# Reshaping a nanobody interface on a CopC domain protein

The target is a CopC domain-containing protein from Mycobacteriaceae: MRAIVLLAQSAALDQAGTVHALGLGWTASSTPVPQHALVIFVEVEWSELNTSFPIRAELVDSDGVRVAHTEHGVIKAKHKPVHPEGTPVTIPFTATIPPLKLVAGQRYQWRVSIDDEMHEDWLAGFTVTDEN

The starting nanobody (VHH) is: QVQLVESGGGVVQPGRSLRLSCAASGFTDKNYFQGWYRQAPGKQRELVAYIVSDEGTIRYADSVKGRFTISRDNSKNTMYLQMNSLKPEDTAVYYCARFGENVFSPEYWGQGTQVTVSS

Co-folded model of the target and the binder:
């Protein structure tokens, strides 16, 4: 599996399974960090279809220590009749994150783990610059 | 009609054990991502443990690791939480939950069972 992790100011899935997001690409905030959103695209390979995989999103500090919020979920991509054999399936996730009181002058990352594996590219970082 | 029903809560002294049960009924799928959450007074509901049955993955919150054990009896469609070495901070309403696929939240919740740990 592969994942792309994005920060947005807000995000939602529609009934067609498409992500609608506003304010993508922010990298700095004051504290408390306002309500924001994670957008996660998981690419599931053909051999991984119809199997369940746990997914987590955790906020960590620059030392890798979990500091606030953890989101838990499950990935299960199913075979569909129109889906070409051997091709991957993308599963979108969104999460709305409540406001967070963090330490000014520090950098944080949302890290994604799938089946307890982490990869250096499955993250989105930001800096907390000052108090609001 | 789908239902999750918790049982086994009660009042116990610190250091004692309880076993919670979650009986599931009315489900037609074999979705096995199930878990236990708890909510102490004035706090947010937090994940305690979960099991993904078709992969056999089990996870625990750090605060209960080594003390609590989650298990499932598929023949009875029942999930268990064995809680050993109970502490006052384990006092909460315990909920069983069943996750939907491809979401970060449970789709179904039980009504909850109270666990109180006090001297």
């Amino acid at each position: 599996m592969r994942a792309i992790v994005l920060l947005a100011q807000s995000a939602a899935l529609d009934q067609a399974g498409t992500v609608h997001a506003l304010g993508l690409g922010w990298t700095a905030s004051s504290t408390p960090v306002p309500q924001h959103a994670l957008v996660i695209f998981v690419e599931v390979e053909w051999s991984e279809l119809n199997t369940s995989f746990p997914i987590r999103a955790e906020l960590v500090d620059s030392d890798g220590v979990r500091v606030a919020h953890t989101e838990h979920g499950v990935i299960k991509a199913k075979h569909k009749p129109v889906h070409p054999e051997g091709t991957p399936v993308t599963i979108p996730f969104t999460a709305t994150i409540p406001p967070l009181k963090l330490v000014a002058g520090q950098r944080y990352q949302w890290r994604v783990s799938i089946d307890d594996e982490m990869h250096e590219d499955w993250l989105a970082g930001f800096t907390v610059t000052d108090e609001n | 009609q789908v239902q999750l029903v918790e049982s086994g809560g009660g009042v116990v002294q610190p250091g004692r054990s309880l076993r919670l049960s979650c009986a599931a009924s009315g489900f037609t799928d074999k979705n096995y991502f199930q878990g236990w959450y708890r909510q102490a007074p004035g706090k947010q509901r937090e994940l305690v443990a979960y099991i993904v049955s078709d992969e056999g993955t089990i996870r625990y919150a750090d605060s209960v690791k080594g003390r609590f054990t989650i298990s499932r009896d598929n023949s009875k469609n029942t999930m268990y939480l064995q809680m050993n070495s109970l502490k006052p901070e384990d006092t909460a309403v315990y909920y069983c939950a069943r996750f939907g696929e491809n979401v970060f939240s449970p789709e179904y919740w039980g009504q909850g069972t109270q666990v109180t740990v006090s001297s």

The site is mostly β-strand, centered on target residues Glu71 to Val74. The nanobody's CDR3 pairs the backbone of Asn102 with target Val74 and sets Phe104 among target Ile40, Phe93 and Ala95. CDR1 and CDR2 lie alongside, with Arg59 reaching target Asp116, while framework residues Leu47 and Asp62 meet target His72 and Arg66.

Numbering is sequential rather than by antibody convention, and residues belong to the nanobody unless marked as the target's. All structures and binding outcomes here are computed, and none has been measured. Each mutant is made from, and compared with, the best design so far, called the incumbent.

## 1. V52N+T57Q

In CDR2, Val52 rests against target Ser52, and Thr57 grazes target Pro54, Asp115 and Asp116. The mutant is a better predicted binder and becomes the incumbent. Asn52 has no steady partner, but Gln57 hydrogen-bonds to target Asp115. Glutamine's longer reach may help, though the substitutions cannot be credited separately.

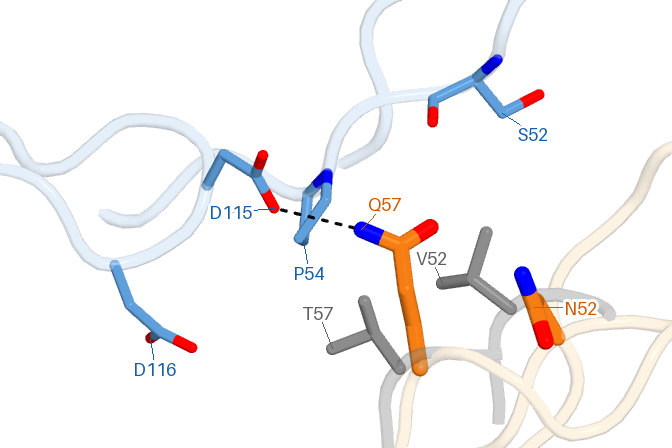
V52N+T57Q, with old side chains in gray, new ones in orange, and target Ser52, Pro54, Asp115 and Asp116 in blue. In every panel, a dashed line is a polar contact in that particular model; the text counts only contacts that most of the models share.

## 2. N31I+N102M

Asn31 in CDR1 hydrogen-bonds with target Ser52 and Lys76, and Asn102 with the backbone of target Val74 and Lys76. Predicted affinity falls sharply, and no reliable binding mode emerges. Both substitutions replace an amide with a hydrophobic group, which probably leaves polar partners unsatisfied.

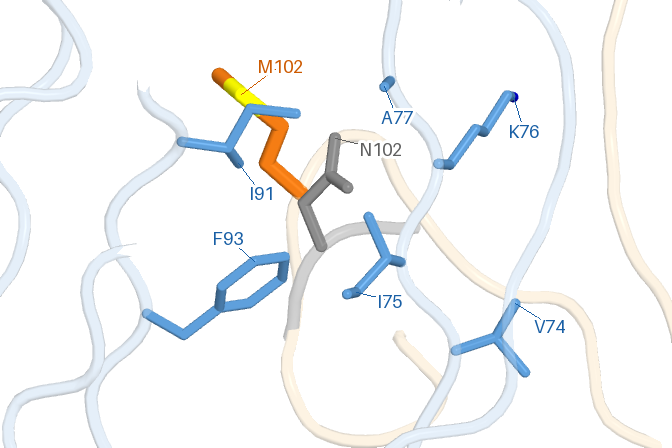
N102M beside target Val74, Lys76, Ile91 and Phe93.

## 3. F33R+F99R+G100N

Phe33 in CDR1 covers target Ser52, Pro54 and Val74. In CDR3, Phe99 lies on target His72 and Val74, and Gly100 brushes the latter. The calculation strongly disfavors the mutant and cannot place it with confidence. Charged arginines are plausibly poor replacements for rings over this rather nonpolar patch.

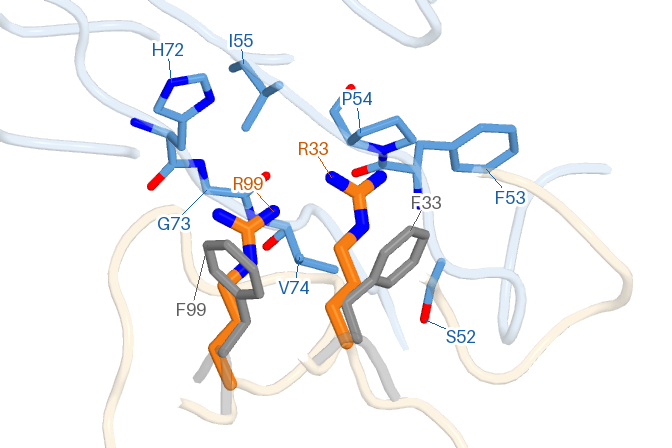
F33R+F99R overlaid on the incumbent's pose, near target Ser52, Pro54, His72 and Val74.

## 4. E55D

Glu55 in CDR2 has no persistent target contact in the incumbent. Shortening it by one methylene is predicted to impair binding severely, leaving the complex poorly defined. The charge is unchanged, and the contacts do not explain the loss.

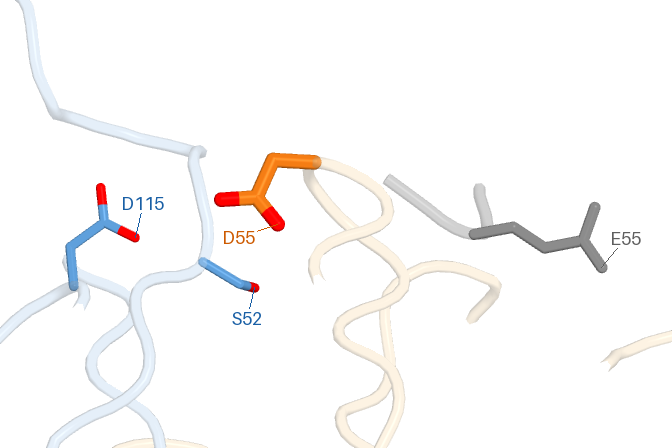
E55D overlaid on the incumbent's pose, with target Ser52 and Asp115.

## 5. F99Y+F104N

Phe99 touches target His72 and Val74, while Phe104 nestles between the target's Glu71–Gly73 stretch and its Ile40, Ile55, Phe93 and Ala95. This is a far poorer predicted binder, without a dependable pose. A small amide seems unlikely to fill Phe104's hydrophobic seat, although the hydroxyl added at 99 may also hurt.

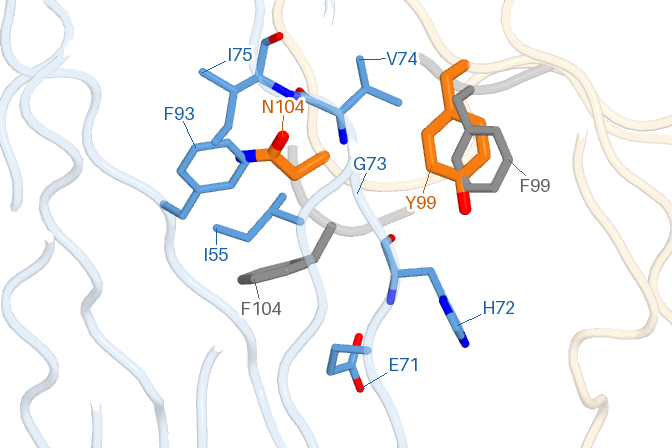
F99Y+F104N overlaid on the incumbent's pose, among target Ile55, His72, Val74 and Phe93.

## 6. R59Y+E101R

Arg59 forms a salt bridge with target Asp116, close to the like charges of target Arg56 and Arg66. Glu101 in CDR3 pairs with target Lys76 and Lys78. Binding is expected to be much weaker, and no convincing complex forms. Arginine at 101 may be repelled by the lysines, but its effect is not isolated.

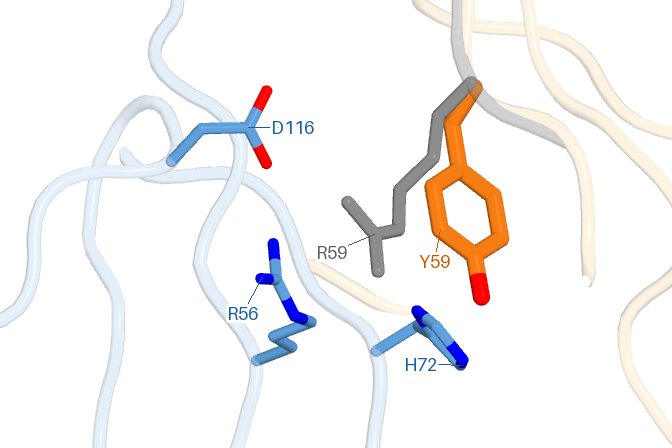
R59Y overlaid on the incumbent's pose, with target Arg56, His72 and Asp116.

## 7. G100R

Gly100 makes only glancing contact with target Val74. With arginine here, predicted affinity falls. Arg100 finds no steady partner and the pose shifts: framework Tyr37 and Gln44 reach target His72 and His69, while hydrogen bonds from Asn31 to target Lys76 and from Gln57 to target Asp115 disappear. In these surroundings, the added bulk apparently forces a costly rearrangement.

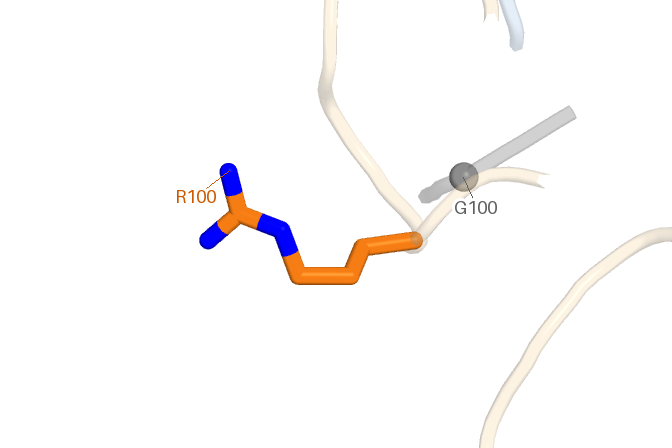
G100R, with no target residue close enough to draw.

## 8. N31D

Asn31 hydrogen-bonds to target Ser52 and has a backbone hydrogen bond with target Lys76. The calculation favors aspartate, which is carried forward. Asp31 sits against target Ser52 and bonds to both its side chain and its backbone. A carboxylate probably suits these donors as a stronger acceptor of nearly the same size.

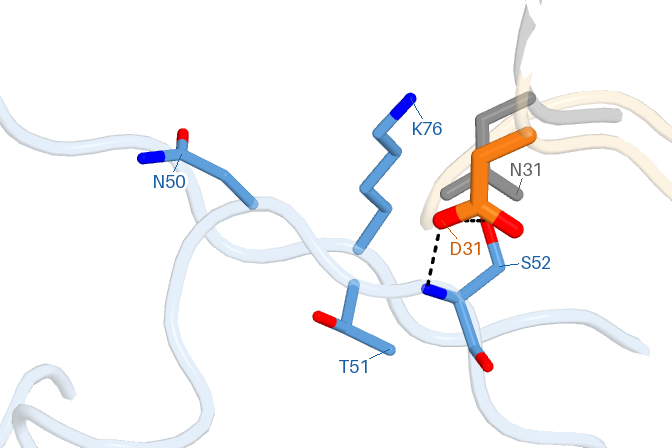
N31D with target Asn50, Thr51, Ser52 and Lys76.

## 9. D31Y+Q57Y+R59Q

Asp31, Gln57 and Arg59 make polar links to target Ser52, Asp115 and Asp116, respectively. Predicted affinity drops steeply, and the nanobody's placement becomes uncertain. Adding bulky rings while removing charges may disrupt this polar edge, though no single substitution can be blamed.

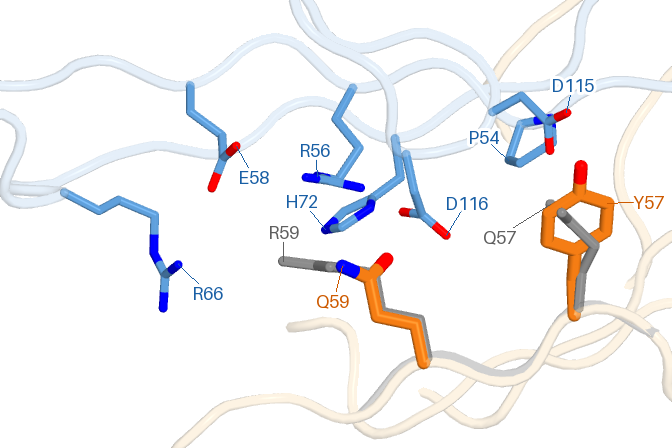
Q57Y+R59Q overlaid on the incumbent's pose, near target Pro54, Arg56, Asp115 and Asp116.

## 10. F33W+E101Y+V103S

Phe33 lies over target Ser52, Pro54 and Val74, and Glu101 pairs with target Lys76 and Lys78. Val103 in CDR3 skims target His72–Val74 and Phe93. The mutant is expected to be a stronger binder and takes over as incumbent.

Trp33 keeps the packing and adds a hydrogen bond to target Ser52, Tyr101 lies against target Val74 and Lys76, and Ser103 remains peripheral. Arg59 gains a salt bridge to target Asp115, while Asp31 and Gln57 lose their hydrogen bonds to target Ser52 and Asp115. Broader aromatic packing may outweigh the lost polar contacts.

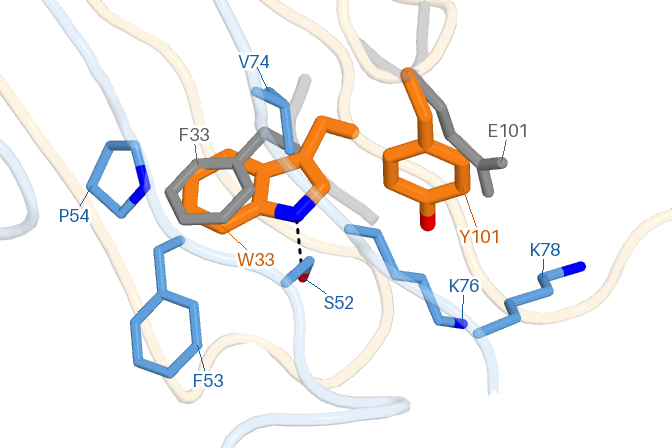
F33W+E101Y against target Ser52, Pro54, Val74, Lys76 and Lys78.

## 11. E107G

Glu107, late in CDR3, has no steady partner on the target. Glycine here is strongly disfavored by the calculation. It makes no lasting contact either, but Phe104 trades target Glu71 and His72 for target Arg56 and Thr70, and Phe99 leaves target Gly73. Glycine may loosen the loop that positions these rings.

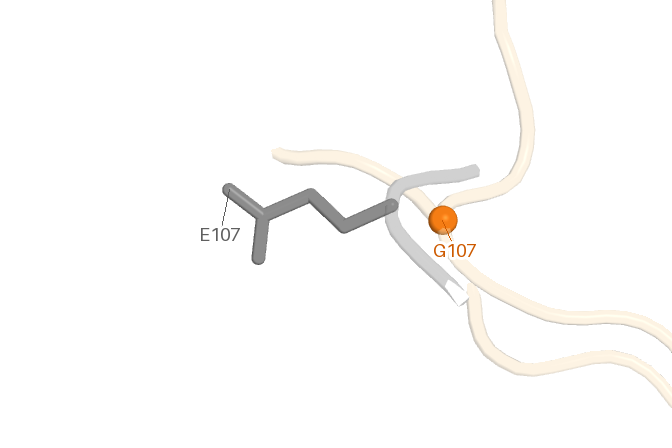
E107G, with no target residue within drawing range.

## 12. G100R

Gly100 still grazes target Val74, but the incumbent now carries Asp31, Trp33, Tyr101 and Ser103. This time arginine is predicted to improve binding, and it is kept. Arg100 itself hardly meets the target, yet Tyr101 gains target Ser52, and Phe104 exchanges target Ile55 for target Gly73. The benefit looks indirect, and the contrast with mutant 7 suggests that it depends on the neighbors.

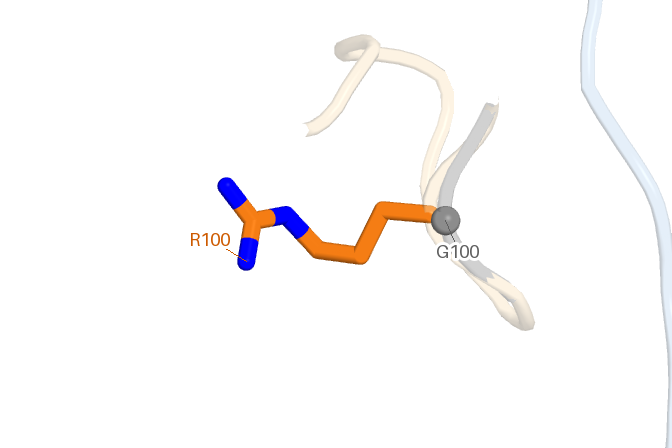
G100R, with no target residue near enough to be shown.

## 13. Y101S+F104Y

Tyr101 spans target Ser52, Val74 and Lys76, and Phe104 contacts target Ile40, Glu71–Gly73, Phe93 and Ala95. The mutant is a much poorer predicted binder and lacks a trustworthy pose. Serine gives up packing surface, and a hydroxyl at 104 may be costly to bury. Either could be responsible.

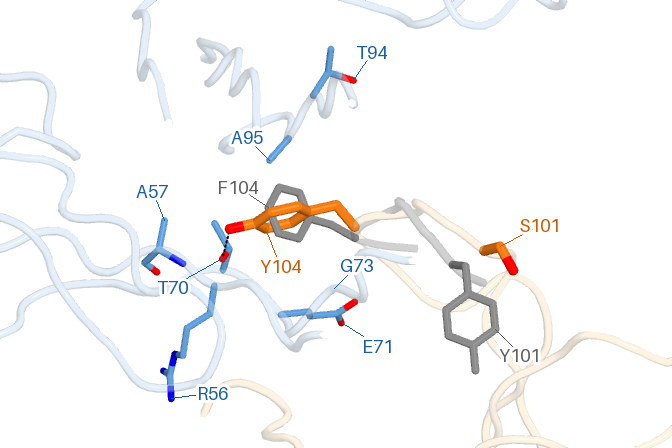
Y101S+F104Y, with target Arg56, Thr70, Glu71, Gly73 and Ala95.

## 14. S103V

Ser103 lightly touches target His72–Val74 and Phe93. Restoring the original valine lowers predicted affinity. Val103 makes the same faint contacts, while Phe99 picks up target His72 and Phe104 regains target Ile55. Serine thus contributes in its own right, perhaps through loop shape, and added contacts need not mean a better design.

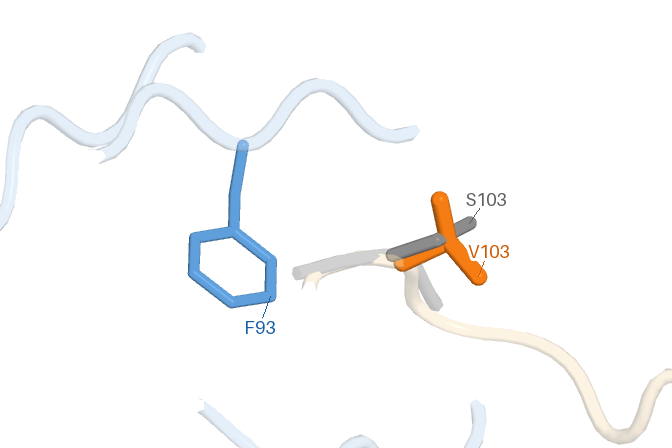
S103V beside target Phe93.

## 15. R59Q+S103Y

Arg59 forms salt bridges with target Asp115 and Asp116, and Ser103 skirts the target's central strand. The pair is predicted to impair binding greatly. Gln59 touches target Pro54 and hydrogen-bonds to target Asp116, but lacks the charge. Tyr103 makes little contact, while Phe99 loses target Gly73 and Phe104 loses target His72 and Gly73. Bulk at 103 may be unseating CDR3, though both substitutions could contribute.

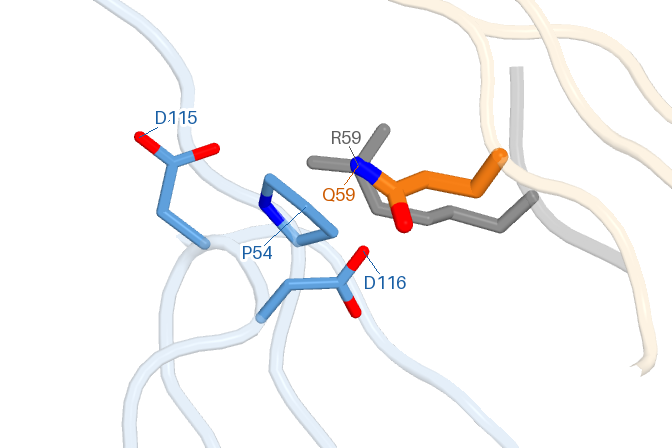
R59Q with target Pro54, Asp115 and Asp116.

## 16. D31L+R59K+Y101N

Asp31 now forms a salt bridge with target Lys76, Arg59 pairs with target Asp115 and Asp116, and Tyr101 covers target Ser52, Val74 and Lys76. The calculation heavily disfavors this mutant and finds no secure pose. Lysine preserves the charge at 59, so losing the acid and ring around target Lys76 is a plausible, unproven cause.

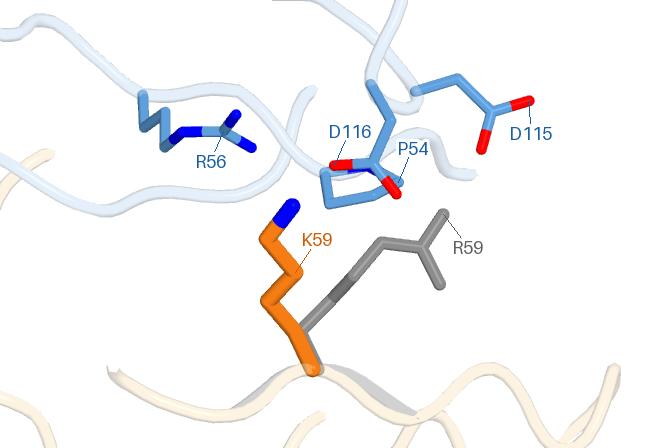
R59K overlaid on the incumbent's pose, with target Pro54, Arg56, Asp115 and Asp116.

## 17. Y101V

The ring of Tyr101 stretches across target Ser52, Val74 and Lys76. The valine mutant is expected to be a weaker binder. Val101 retains only target Lys76, suggesting that hydrophobicity alone cannot replace tyrosine's reach and flat face.

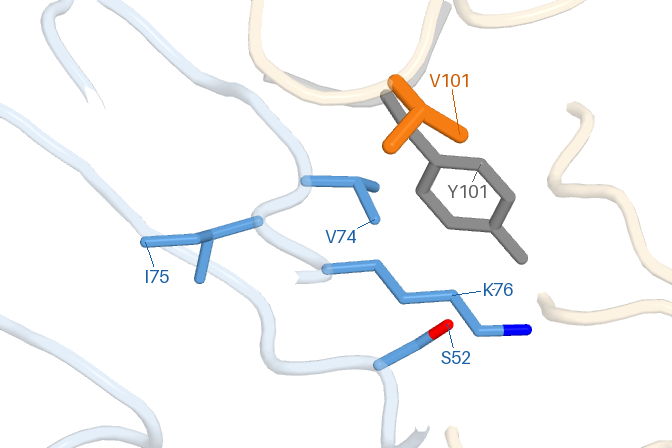
Y101V with target Ser52, Val74, Ile75 and Lys76.

## 18. R59Y

Arg59 is paired with target Asp115 and Asp116. With tyrosine, predicted affinity is about the same, so the incumbent stays. Tyr59 leans on target Arg56 and His72, and Gln57 recovers its hydrogen bond to target Asp115, which may offset the lost salt bridges. This casts suspicion on E101R in mutant 6, although the background differs.

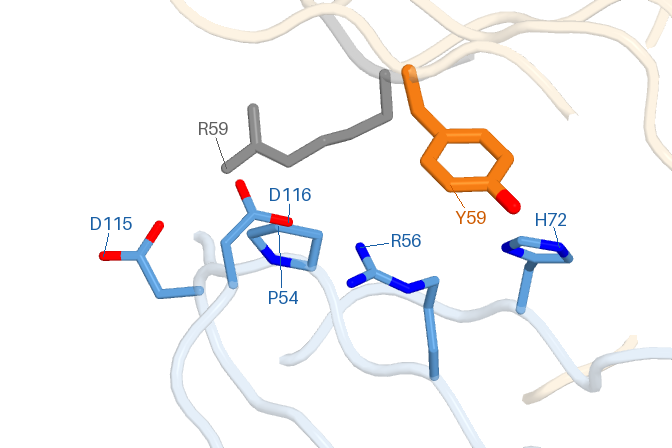
R59Y among target Pro54, Arg56, His72, Asp115 and Asp116.

## What this target wants from a binder

The best design is mutant 12, carrying N31D+F33W+V52N+T57Q+G100R+E101Y+V103S. It is a far better predicted binder than the start, with a confidently modelled interface.

Its sequence is: QVQLVESGGGVVQPGRSLRLSCAASGFTDKDYWQGWYRQAPGKQRELVAYINSDEGQIRYADSVKGRFTISRDNSKNTMYLQMNSLKPEDTAVYYCARFRYNSFSPEYWGQGTQVTVSS

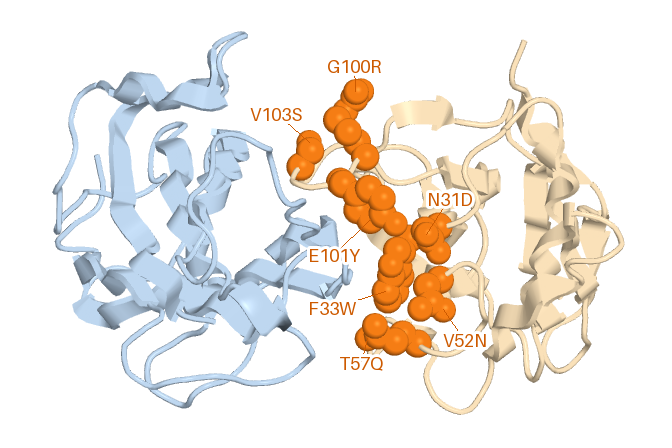
The final complex, with the target in pale blue, the nanobody in pale orange and side chains that differ from the start as orange spheres.

The predictions favor an aromatic core over the target's strands: Phe104 against target Ile40, Phe93 and Ala95, with Trp33, Phe99 and Tyr101 around target Val74. Asn102 ties CDR3 to the target's backbone. Of these positions, only 101 is varied alone, and there tyrosine is preferred to valine.

At the rim they favor polar side chains, with Asp31 near target Ser52 and Lys76, and Gln57 bonding to the backbone of target Ser52. Position 59 accepts either arginine facing the target's aspartates or tyrosine packing nearby. Within CDR3, a small serine is preferred at 103, while Arg100 helps only in the later background.

The calculations disfavor combinations that put charged or small polar residues in place of the core rings, or hydrophobic residues at 31 and 102. They also argue for keeping Glu55 and Glu107, where single substitutions sharply reduce predicted binding even though neither residue steadily touches the target.